# Fitting a nanobody to a charged and nonpolar site on QueH

A surface that mixes exposed hydrocarbon with charges of both signs poses a chemical problem: a binder has to cover the nonpolar parts while leaving each charge a partner or access to water. Here such a site spanned helices, strands and loops of the bacterial epoxyqueuosine reductase QueH. Nothing was measured experimentally, and all structures and binding effects were computational predictions.

Target sequence: MSRLLLHLCCGPCATYPVPHLRGLGYDVTGLWFNPNVQPEAEHAQRQASARRYAELAGLPLIVLPYETERFLAATAGHEERPERCRRCYRLRLEETARVARREGFDIFSTTLLISPYQDLLALRDIGQEAAERHGVQYYGHSMRRGYSQRGPLARQYGLYLQQYCGCAHSRAEREAQLLQSHNPRPAQRAAETLCEQSFPSREASRPDSMGDEGRRR

Starting nanobody: QVQLQESGGGLVQAGGSLRLSCAASGRTFSRYNMGWFRKAPGKEREFVAAIEFDGKNTYYADSVKGRFAFSRDNAKNTVYLQMNSLKPEDTAVYYCVATYLVFTGGRPPFFNPYWGQGTQVTVSS

Co-folded model of the target and the binder:
């Protein structure tokens, strides 16, 4: 059975990819490495959510140190989209490939592939480049089909639902977006960005997942 | 990729104390979660204690909780198991282990663990 190392960008984002990849016959192990998540308290909260999901799913999990200085270095002088986010992808996918090689995994992937707000072509290409550099295989196929299940499953499992992609720049972009809206119960959010907002809903409430802008029934 | 060397075992009377050490060689010690297992003759290998790479989470088998204390010093690439109030039932070979896997649900799932050679602990009546 092929052993797959799955980078987890968050707990909720793993809820579809893990059973999906297991259904394809992979022996899945999770990897937590998200130096991009700022501030550190937010990183800790997201990691706790991923650990909770791993417990519920019987998912073996590797947790690497936060090492946010590596994110700051990788994006220095390149703080705007899309280059910021491509450097962010590269940092995390390169580390995933390197760990996969070092620890004897056959193939790696990322839960970023579930998101309709991420650059899937960049994720495909950057992941394949990392795979070639480190001598492992890459599962780079879209898992967007499962995005609509993310919210409901996260609520069912009690997992933390983040309000911005992760980095301080993405938080500032989200805050700026919210300031431009005079209706907190907004019409369908159409602002799709690299390092996307996870949910368009207000912080004080959890929307019914069936109404999310990125999902169709 | 990591080599582990245990020390500090020996013979001690019941009620006594020992401090086990495990020194690691390798560039990535600060990324490894560390554990202790023990094996007594005629018994299966048994989990004793684990500590995560940053020292923030520590886990103990019920049989040793309150008596053993696990700590780590990343600057010295070393972990320590302080064993107090020792009982004859603690007699075993103690093995240091290293793994990238964290301890979801209280007991680490083992995946490609690196094992030390073991150190004998003998507790006399």
């Amino acid at each position: 059975m092929s052993r797959l190392l799955l980078h987890l960008c968050c707990g909720p984002c793993a809820t579809y990819p893990v059973p999906h990849l297991r259904g394809l016959g992979y022996d899945v192990t999770g990897l937590w490495f998200n130096p991009n998540v700022q501030p550190e308290a937010e990183h800790a909260q997201r990691q706790a959510s991923a650990r909770r999901y791993a417990e519920l799913a019987g998912l073996p999990l590797i947790v690497l140190p936060y090492e946010t200085e590596r994110f700051l270095a990788a994006t220095a002088g390149h703080e705007e989209r899309p280059e910021r986010c491509r450097r962010c992808y590269r940092l995390r996918l390169e580390e995933t490939a390197r760990v996969a090689r070092r620890e004897g995994f056959d193939i790696f992937s990322t839960t970023l592939l579930i998101s309709p707000y991420q650059d899937l072509l960049a994720l495909r290409d950057i992941g394949q480049e990392a795979a070639e550099r480190h001598g492992v295989q890459y599962y780079g196929h879209s898992m967007r089909r499962g995005y609509s299940q993310r919210g409901p499953l996260a609520r069912q499992y009690g997992l933390y639902l983040q309000q911005y992609c992760g980095c301080a720049h993405s938080r500032a972009e989200r805050e700026a977006q919210l300031l431009q809206s005079h209706n907190p119960r907004p019409a369908q959010r159409a602002a799709e960005t690299l390092c996307e907002q996870s949910f368009p809903s207000r912080e004080a409430s959890r929307p019914d997942s069936m109404g999310d802008e990125g999902r169709r029934r | 990729q990591v080599q582990l060397q245990e020390s500090g075992g020996g013979l001690v009377q019941a009620g006594g104390s020992l401090r086990l050490s495990c020194a690691a060689s390798g560039r990535t010690f600060s990324r490894y979660n560390m554990g202790w297992f023990r094996k007594a003759p005629g018994k299966e290998r048994e989990f004793v204690a684990a500590i995560e790479f940053d020292g923030k989470n520590t886990y103990y088998a019920d049989s040793v909780k309150g008596r053993f204390a696990f700590s780590r010093d990343n600057a010295k690439n070393t972990v320590y198991l302080q064993m107090n109030s020792l009982k004859p039932e603690d007699t075993a070979v103690y093995y240091c282990v290293a793994t990238y896997l964290v301890f979801t649900g209280g007991r680490p799932p083992f995946f490609n663990p690196y094992w030390g050679q073991g150190t004998q602990v003998t507790v006399s009546s």

Each candidate was made by swapping binder residues in the best design so far and was then compared with that design.

## p.Tyr100Leu and p.Pro108Leu

Together, the CDR3 swaps p.Tyr100Leu and p.Pro108Leu were predicted to be strongly beneficial, and both were kept. Leu100 lay against target Ile62 and Glu103, as the tyrosine had, while position 108 made no lasting target contact in either form. A smaller aliphatic side chain may have fitted Ile62 better, but removing proline could also have altered the loop.

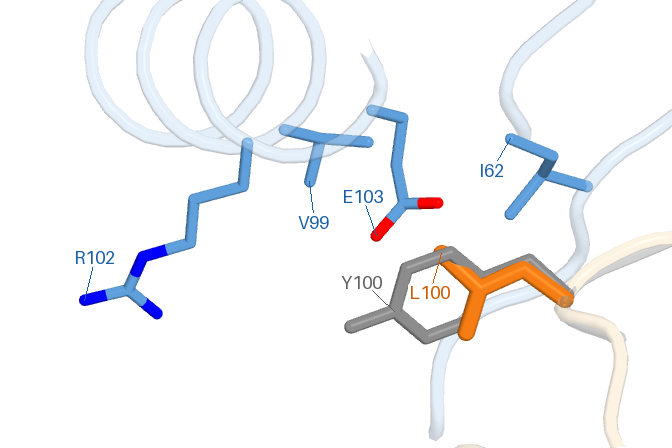
The p.Tyr100Leu swap, with the old side chain gray, the new one orange, and target Ile62, Val99, Arg102 and Glu103 blue. Here and below, any dashes link polar atoms that lie close in one sampled model; the text goes by what most predictions agree on, which may be fewer bonds.

## p.Arg27Ile and p.Phe53Trp

The combination of p.Arg27Ile in CDR1 and p.Phe53Trp in CDR2 was predicted to be neutral and was not retained. Isoleucine removed a positive charge near target Arg102. Tryptophan kept contact with target Pro65, reached Leu64 and hydrogen-bonded to the Val63 backbone, while binder Tyr32 gained a hydrogen bond to target Glu103. These apparent gains brought no net advantage.

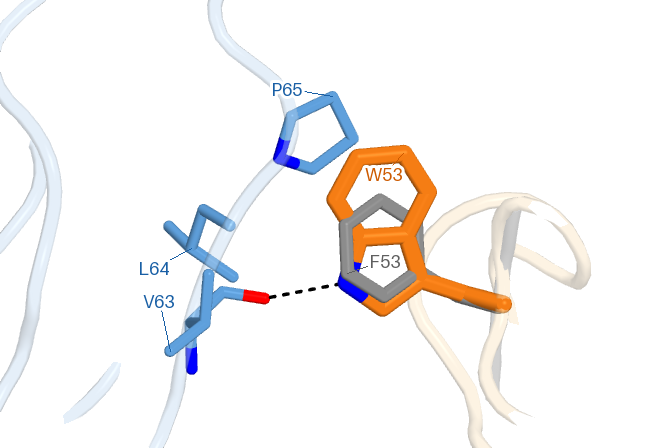
The p.Phe53Trp swap beside target Val63, Leu64 and Pro65.

## p.Arg31Tyr and p.Glu52Val

With p.Arg31Tyr in CDR1 and p.Glu52Val in CDR2, the candidate ranked far lower. Arg31 had rested on target Leu64 and Pro65 and formed salt bridges with Glu67 and Glu95, while binder Glu52 had paired with target Arg51. Losing these charge pairs was a plausible cause, but the new complex could not be modelled reliably.

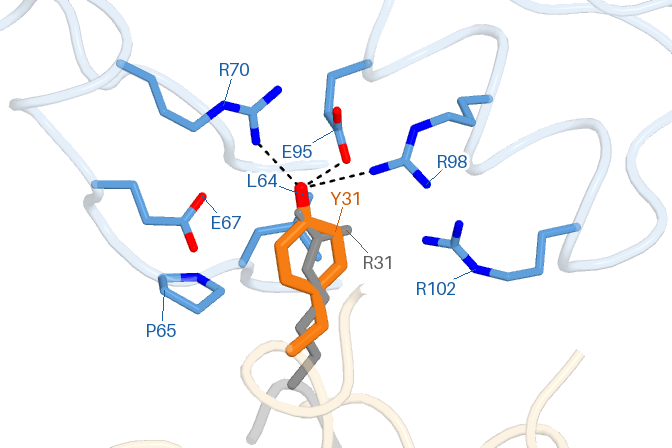
The p.Arg31Tyr swap, with target residues including Leu64, Pro65, Glu67 and Glu95.

## p.Thr104Leu and p.Phe111Lys

A candidate carrying p.Thr104Leu and p.Phe111Lys in CDR3 ranked higher and became the best design so far. Threonine had touched only target Glu55, whereas leucine extended along the helix over Arg51, Ala54 and Glu55. Charged side chains have hydrocarbon stems that leucine can cover. This may have outweighed the loss of binder Phe111's contacts with target Arg3 and Phe105, although neither swap was tested alone.

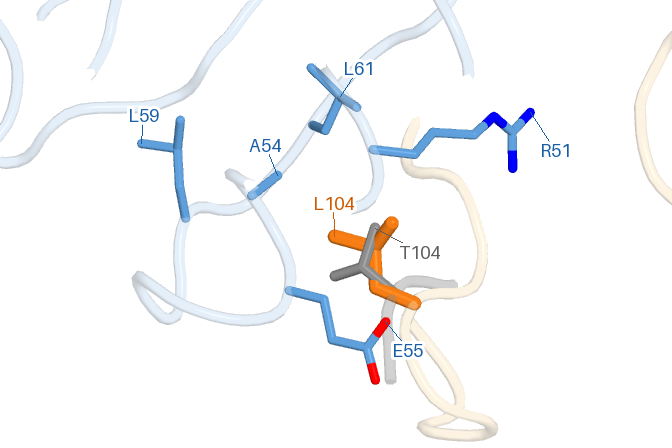
The p.Thr104Leu swap among target Arg51, Ala54, Glu55, Leu59 and Leu61.

## p.Leu100Tyr and p.Leu104Pro

The reversion p.Leu100Tyr, paired with p.Leu104Pro, was predicted to be highly damaging. Tyrosine kept the same neighbors, but proline only grazed target Glu55 and gave up the rest of the helix. Binder Arg31 also lost target Leu64, and binder Val102 lost target Arg51. Proline's short, rigid ring probably covered this surface poorly, though tyrosine may have shared the cost.

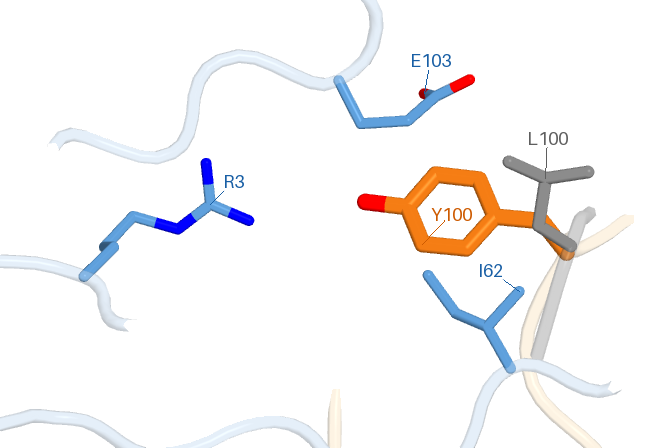
The p.Leu100Tyr swap near target Arg3, Ile62 and Glu103.

## p.Glu52Asn and p.Leu101Ile

The candidate with p.Glu52Asn and p.Leu101Ile underperformed by a wide margin in silico. Neutral asparagine replaced the salt bridge to target Arg51 with a glancing contact. In CDR3, Ile101 stayed on target Pro60 but traded Leu61 for Ile62, and binder Val102 lost touch with target Arg51. The missing charge was a likely cause, possibly compounded by isoleucine's branching near the backbone.

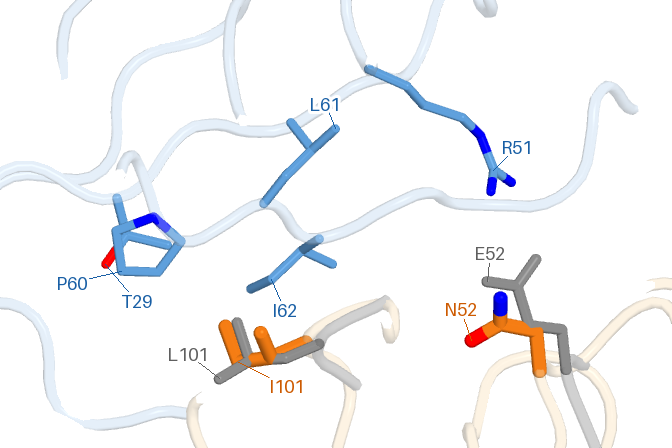
The p.Leu101Ile and p.Glu52Asn swaps with target Thr29, Arg51, Pro60, Leu61 and Ile62.

## p.Arg31Thr and p.Leu100Tyr

Combining p.Arg31Thr with p.Leu100Tyr was predicted to be strongly deleterious. The short threonine kept neither arginine's contacts with target Leu64 and Pro65 nor its salt bridge to Glu95. Tyr100 still met target Ile62 and Glu103. Arginine's reach and charge seemed useful despite the nearby positive target residues Arg70 and Arg102, but tyrosine's effect could not be separated out.

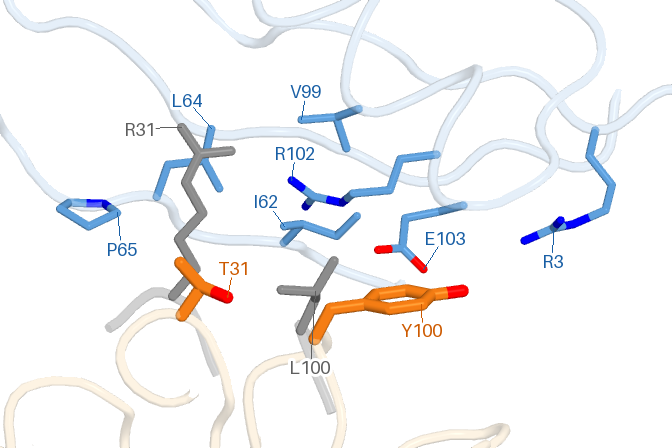
The p.Arg31Thr and p.Leu100Tyr swaps, with target residues including Ile62, Leu64, Pro65 and Glu103.

## p.Arg31Glu and p.Leu100Tyr

The charge reversal p.Arg31Glu, again with p.Leu100Tyr, ranked far worse. Glu31 formed salt bridges with target Arg98 and Arg102, but lost Pro65 and sat near the negative Glu95. Tyr100 added a hydrogen bond to target Arg3 and contact with target Phe105. Repulsion from Glu95, the loss of leucine at binder position 100, or both may have outweighed the new interactions.

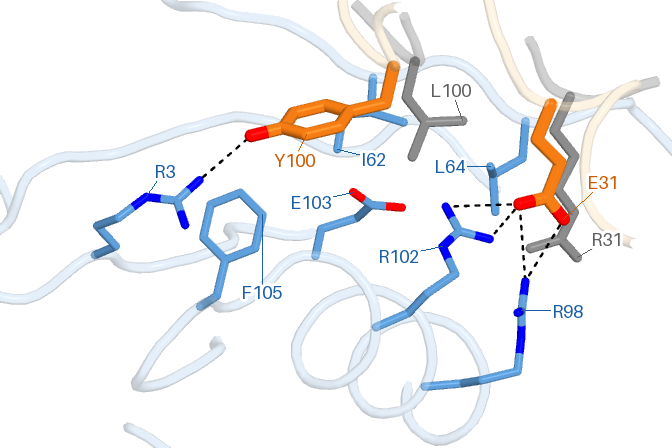
The p.Arg31Glu and p.Leu100Tyr swaps, with target residues including Arg3, Arg98, Arg102 and Phe105.

## p.Glu52Ile and p.Leu100Val

Introducing p.Glu52Ile and p.Leu100Val gave a much lower-ranking candidate. No dependable binding arrangement emerged, so the new contacts were unknown. Isoleucine could not supply the former salt bridge to target Arg51, and valine may have been too short to replace leucine against target Ile62 and Glu103.

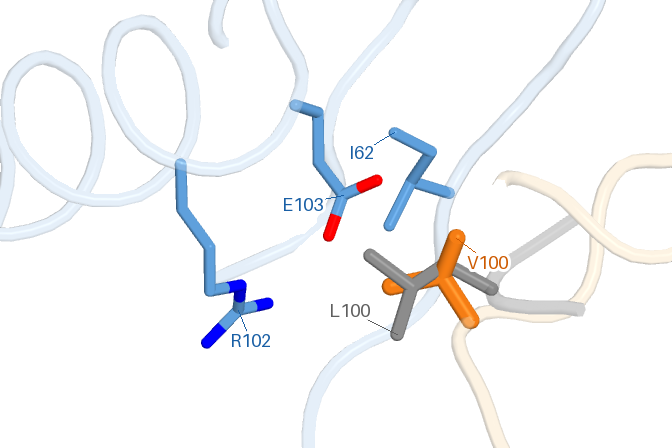
The p.Leu100Val swap with target Ile62, Arg102 and Glu103.

## p.Arg31Tyr and p.Leu104Tyr

The pair p.Arg31Tyr and p.Leu104Tyr underperformed in silico. Tyr31 preserved contact with target Leu64 and Pro65 and hydrogen-bonded to Glu67, but lacked the Glu95 salt bridge. Tyr104 hydrogen-bonded to the backbone of target Leu59 while losing Arg51, and binder Leu101 lost target Leu61. The added hydrogen bonds apparently did not repay these losses.

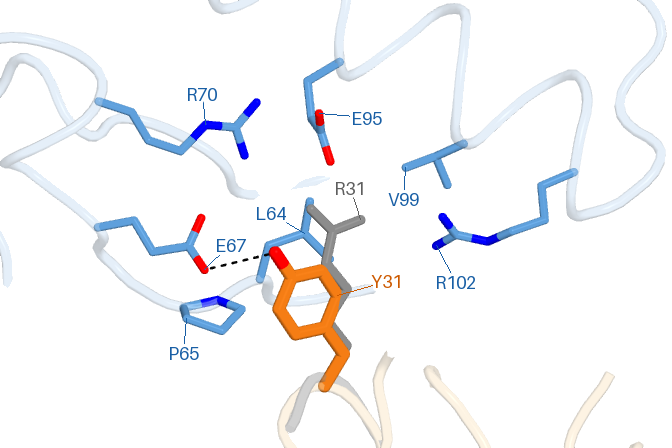
The p.Arg31Tyr swap amid target residues including Leu64, Pro65, Glu67 and Glu95.

## p.Tyr59Arg and p.Phe103Met

The swaps p.Tyr59Arg in CDR2 and p.Phe103Met in CDR3 were jointly predicted to be advantageous and were carried forward. Before and after, binder position 59 had no persistent target contact and position 103 only brushed target Arg51. Binder Arg27 no longer sat close to target Arg102, but the contacts did not clearly explain the gain.

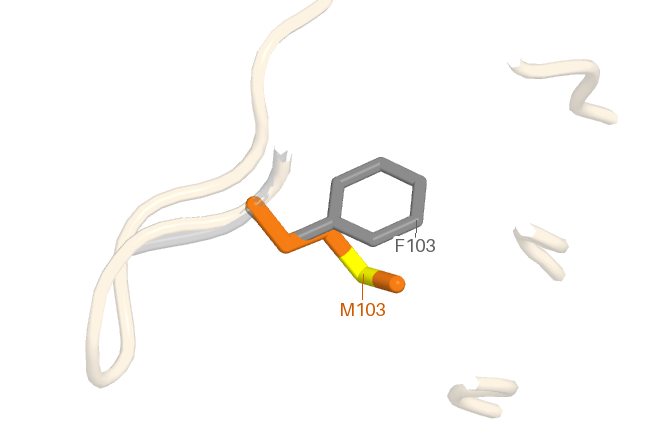
The p.Phe103Met swap, with no target residue near enough to be drawn.

## p.Arg31His and p.Phe53Trp

With p.Arg31His and p.Phe53Trp, the candidate ranked far below the best design so far. Histidine touched only target Pro65, giving up Leu64 and the Glu95 salt bridge. Tryptophan kept phenylalanine's contacts and added a hydrogen bond to the target Val63 backbone, while binder Leu104 lost target Arg51 and Leu61. Since tryptophan had been tolerated in an earlier pair, histidine was the likelier cause.

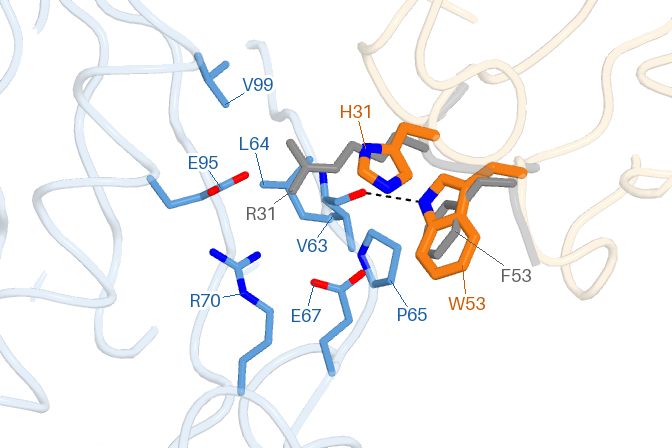
The p.Arg31His and p.Phe53Trp swaps, with target residues including Val63, Leu64, Pro65 and Glu95.

## p.Leu101Gly and p.Leu104Thr

Making p.Leu101Gly and p.Leu104Thr together was predicted to be severely damaging. Leu101 had covered target Pro60 and Leu61, whereas glycine merely skimmed Leu61 and Ile62. Thr104 retained only target Glu55. The nanobody shifted: its Val102 lost packing against target Arg51 and Leu61, and its Phe110 met target Thr29 and Pro60. This suggested that one or both leucines had helped seat CDR3.

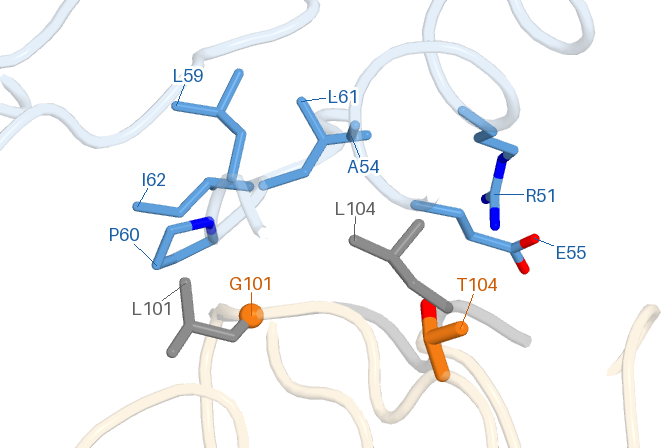
The p.Leu104Thr and p.Leu101Gly swaps, with target residues including Arg51, Glu55, Pro60 and Leu61.

## p.Glu52Leu and p.Gly105Asn

The candidate bearing p.Glu52Leu and p.Gly105Asn ranked much worse. In CDR3, Asn105 made hydrogen bonds with target Glu55, which glycine had hardly reached, and binder Tyr32 and Tyr114 gained contacts with target Glu103. However, Leu52 lost the salt bridge to target Arg51, binder Leu104 also left that arginine, and binder Phe53 lost target Val63 and Leu64. The charge pair may have supported the surrounding packing.

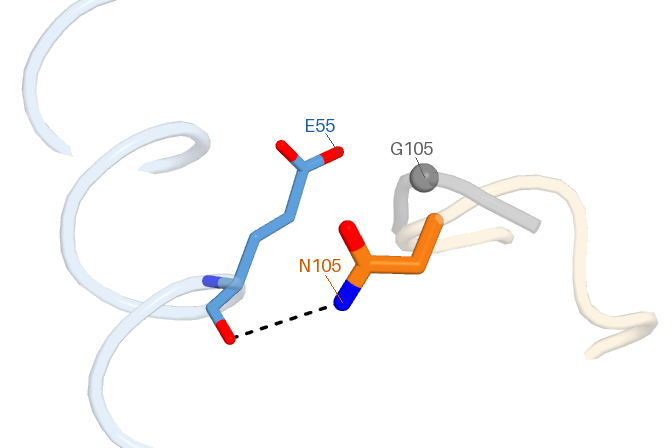
The p.Gly105Asn swap beside target Glu55.

## The resulting design

The best design overall carried p.Tyr59Arg, p.Tyr100Leu, p.Phe103Met, p.Thr104Leu, p.Pro108Leu and p.Phe111Lys. It ranked far higher than the starting nanobody, and its interface was predicted with confidence.

Final sequence: QVQLQESGGGLVQAGGSLRLSCAASGRTFSRYNMGWFRKAPGKEREFVAAIEFDGKNTRYADSVKGRFAFSRDNAKNTVYLQMNSLKPEDTAVYYCVATLLVMLGGRLPFKNPYWGQGTQVTVSS

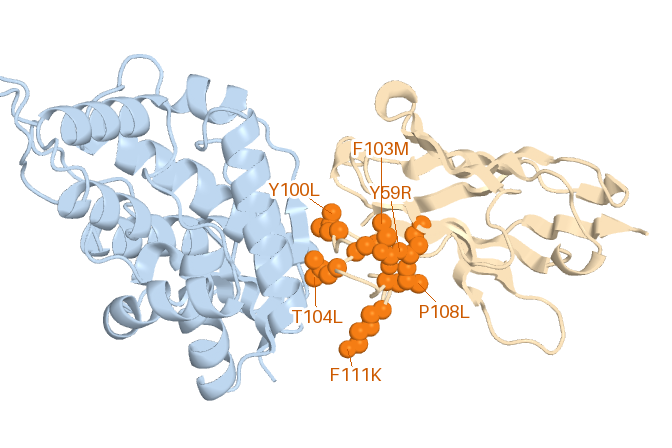
The whole final complex, with the target pale blue, the binder pale orange and side chains that differ from the start as orange spheres.

## What this target wants from a binder

The predictions favored aliphatic side chains in CDR3: Leu100 against target Ile62 and Glu103, Leu101 over target Pro60 and Leu61, and Leu104 across target Arg51, Ala54, Glu55 and Leu61. Binder Val102, never varied, shared a backbone hydrogen bond with target Leu61. The binder's aromatic Phe53 covered target Val63 through Pro65, and its Tyr114 hydrogen-bonded to target Glu103.

Around this packing, the favored designs kept two charge pairs, binder Arg31 with target Glu95 and binder Glu52 with target Arg51. Every candidate that replaced either binder residue ranked lower, as did every one that replaced a leucine at 100, 101 or 104. Because swaps came in pairs, these individual preferences remained inferences. On balance, the predictions argued against giving up these charges or leucines, even in return for extra hydrogen bonds or alternative salt bridges.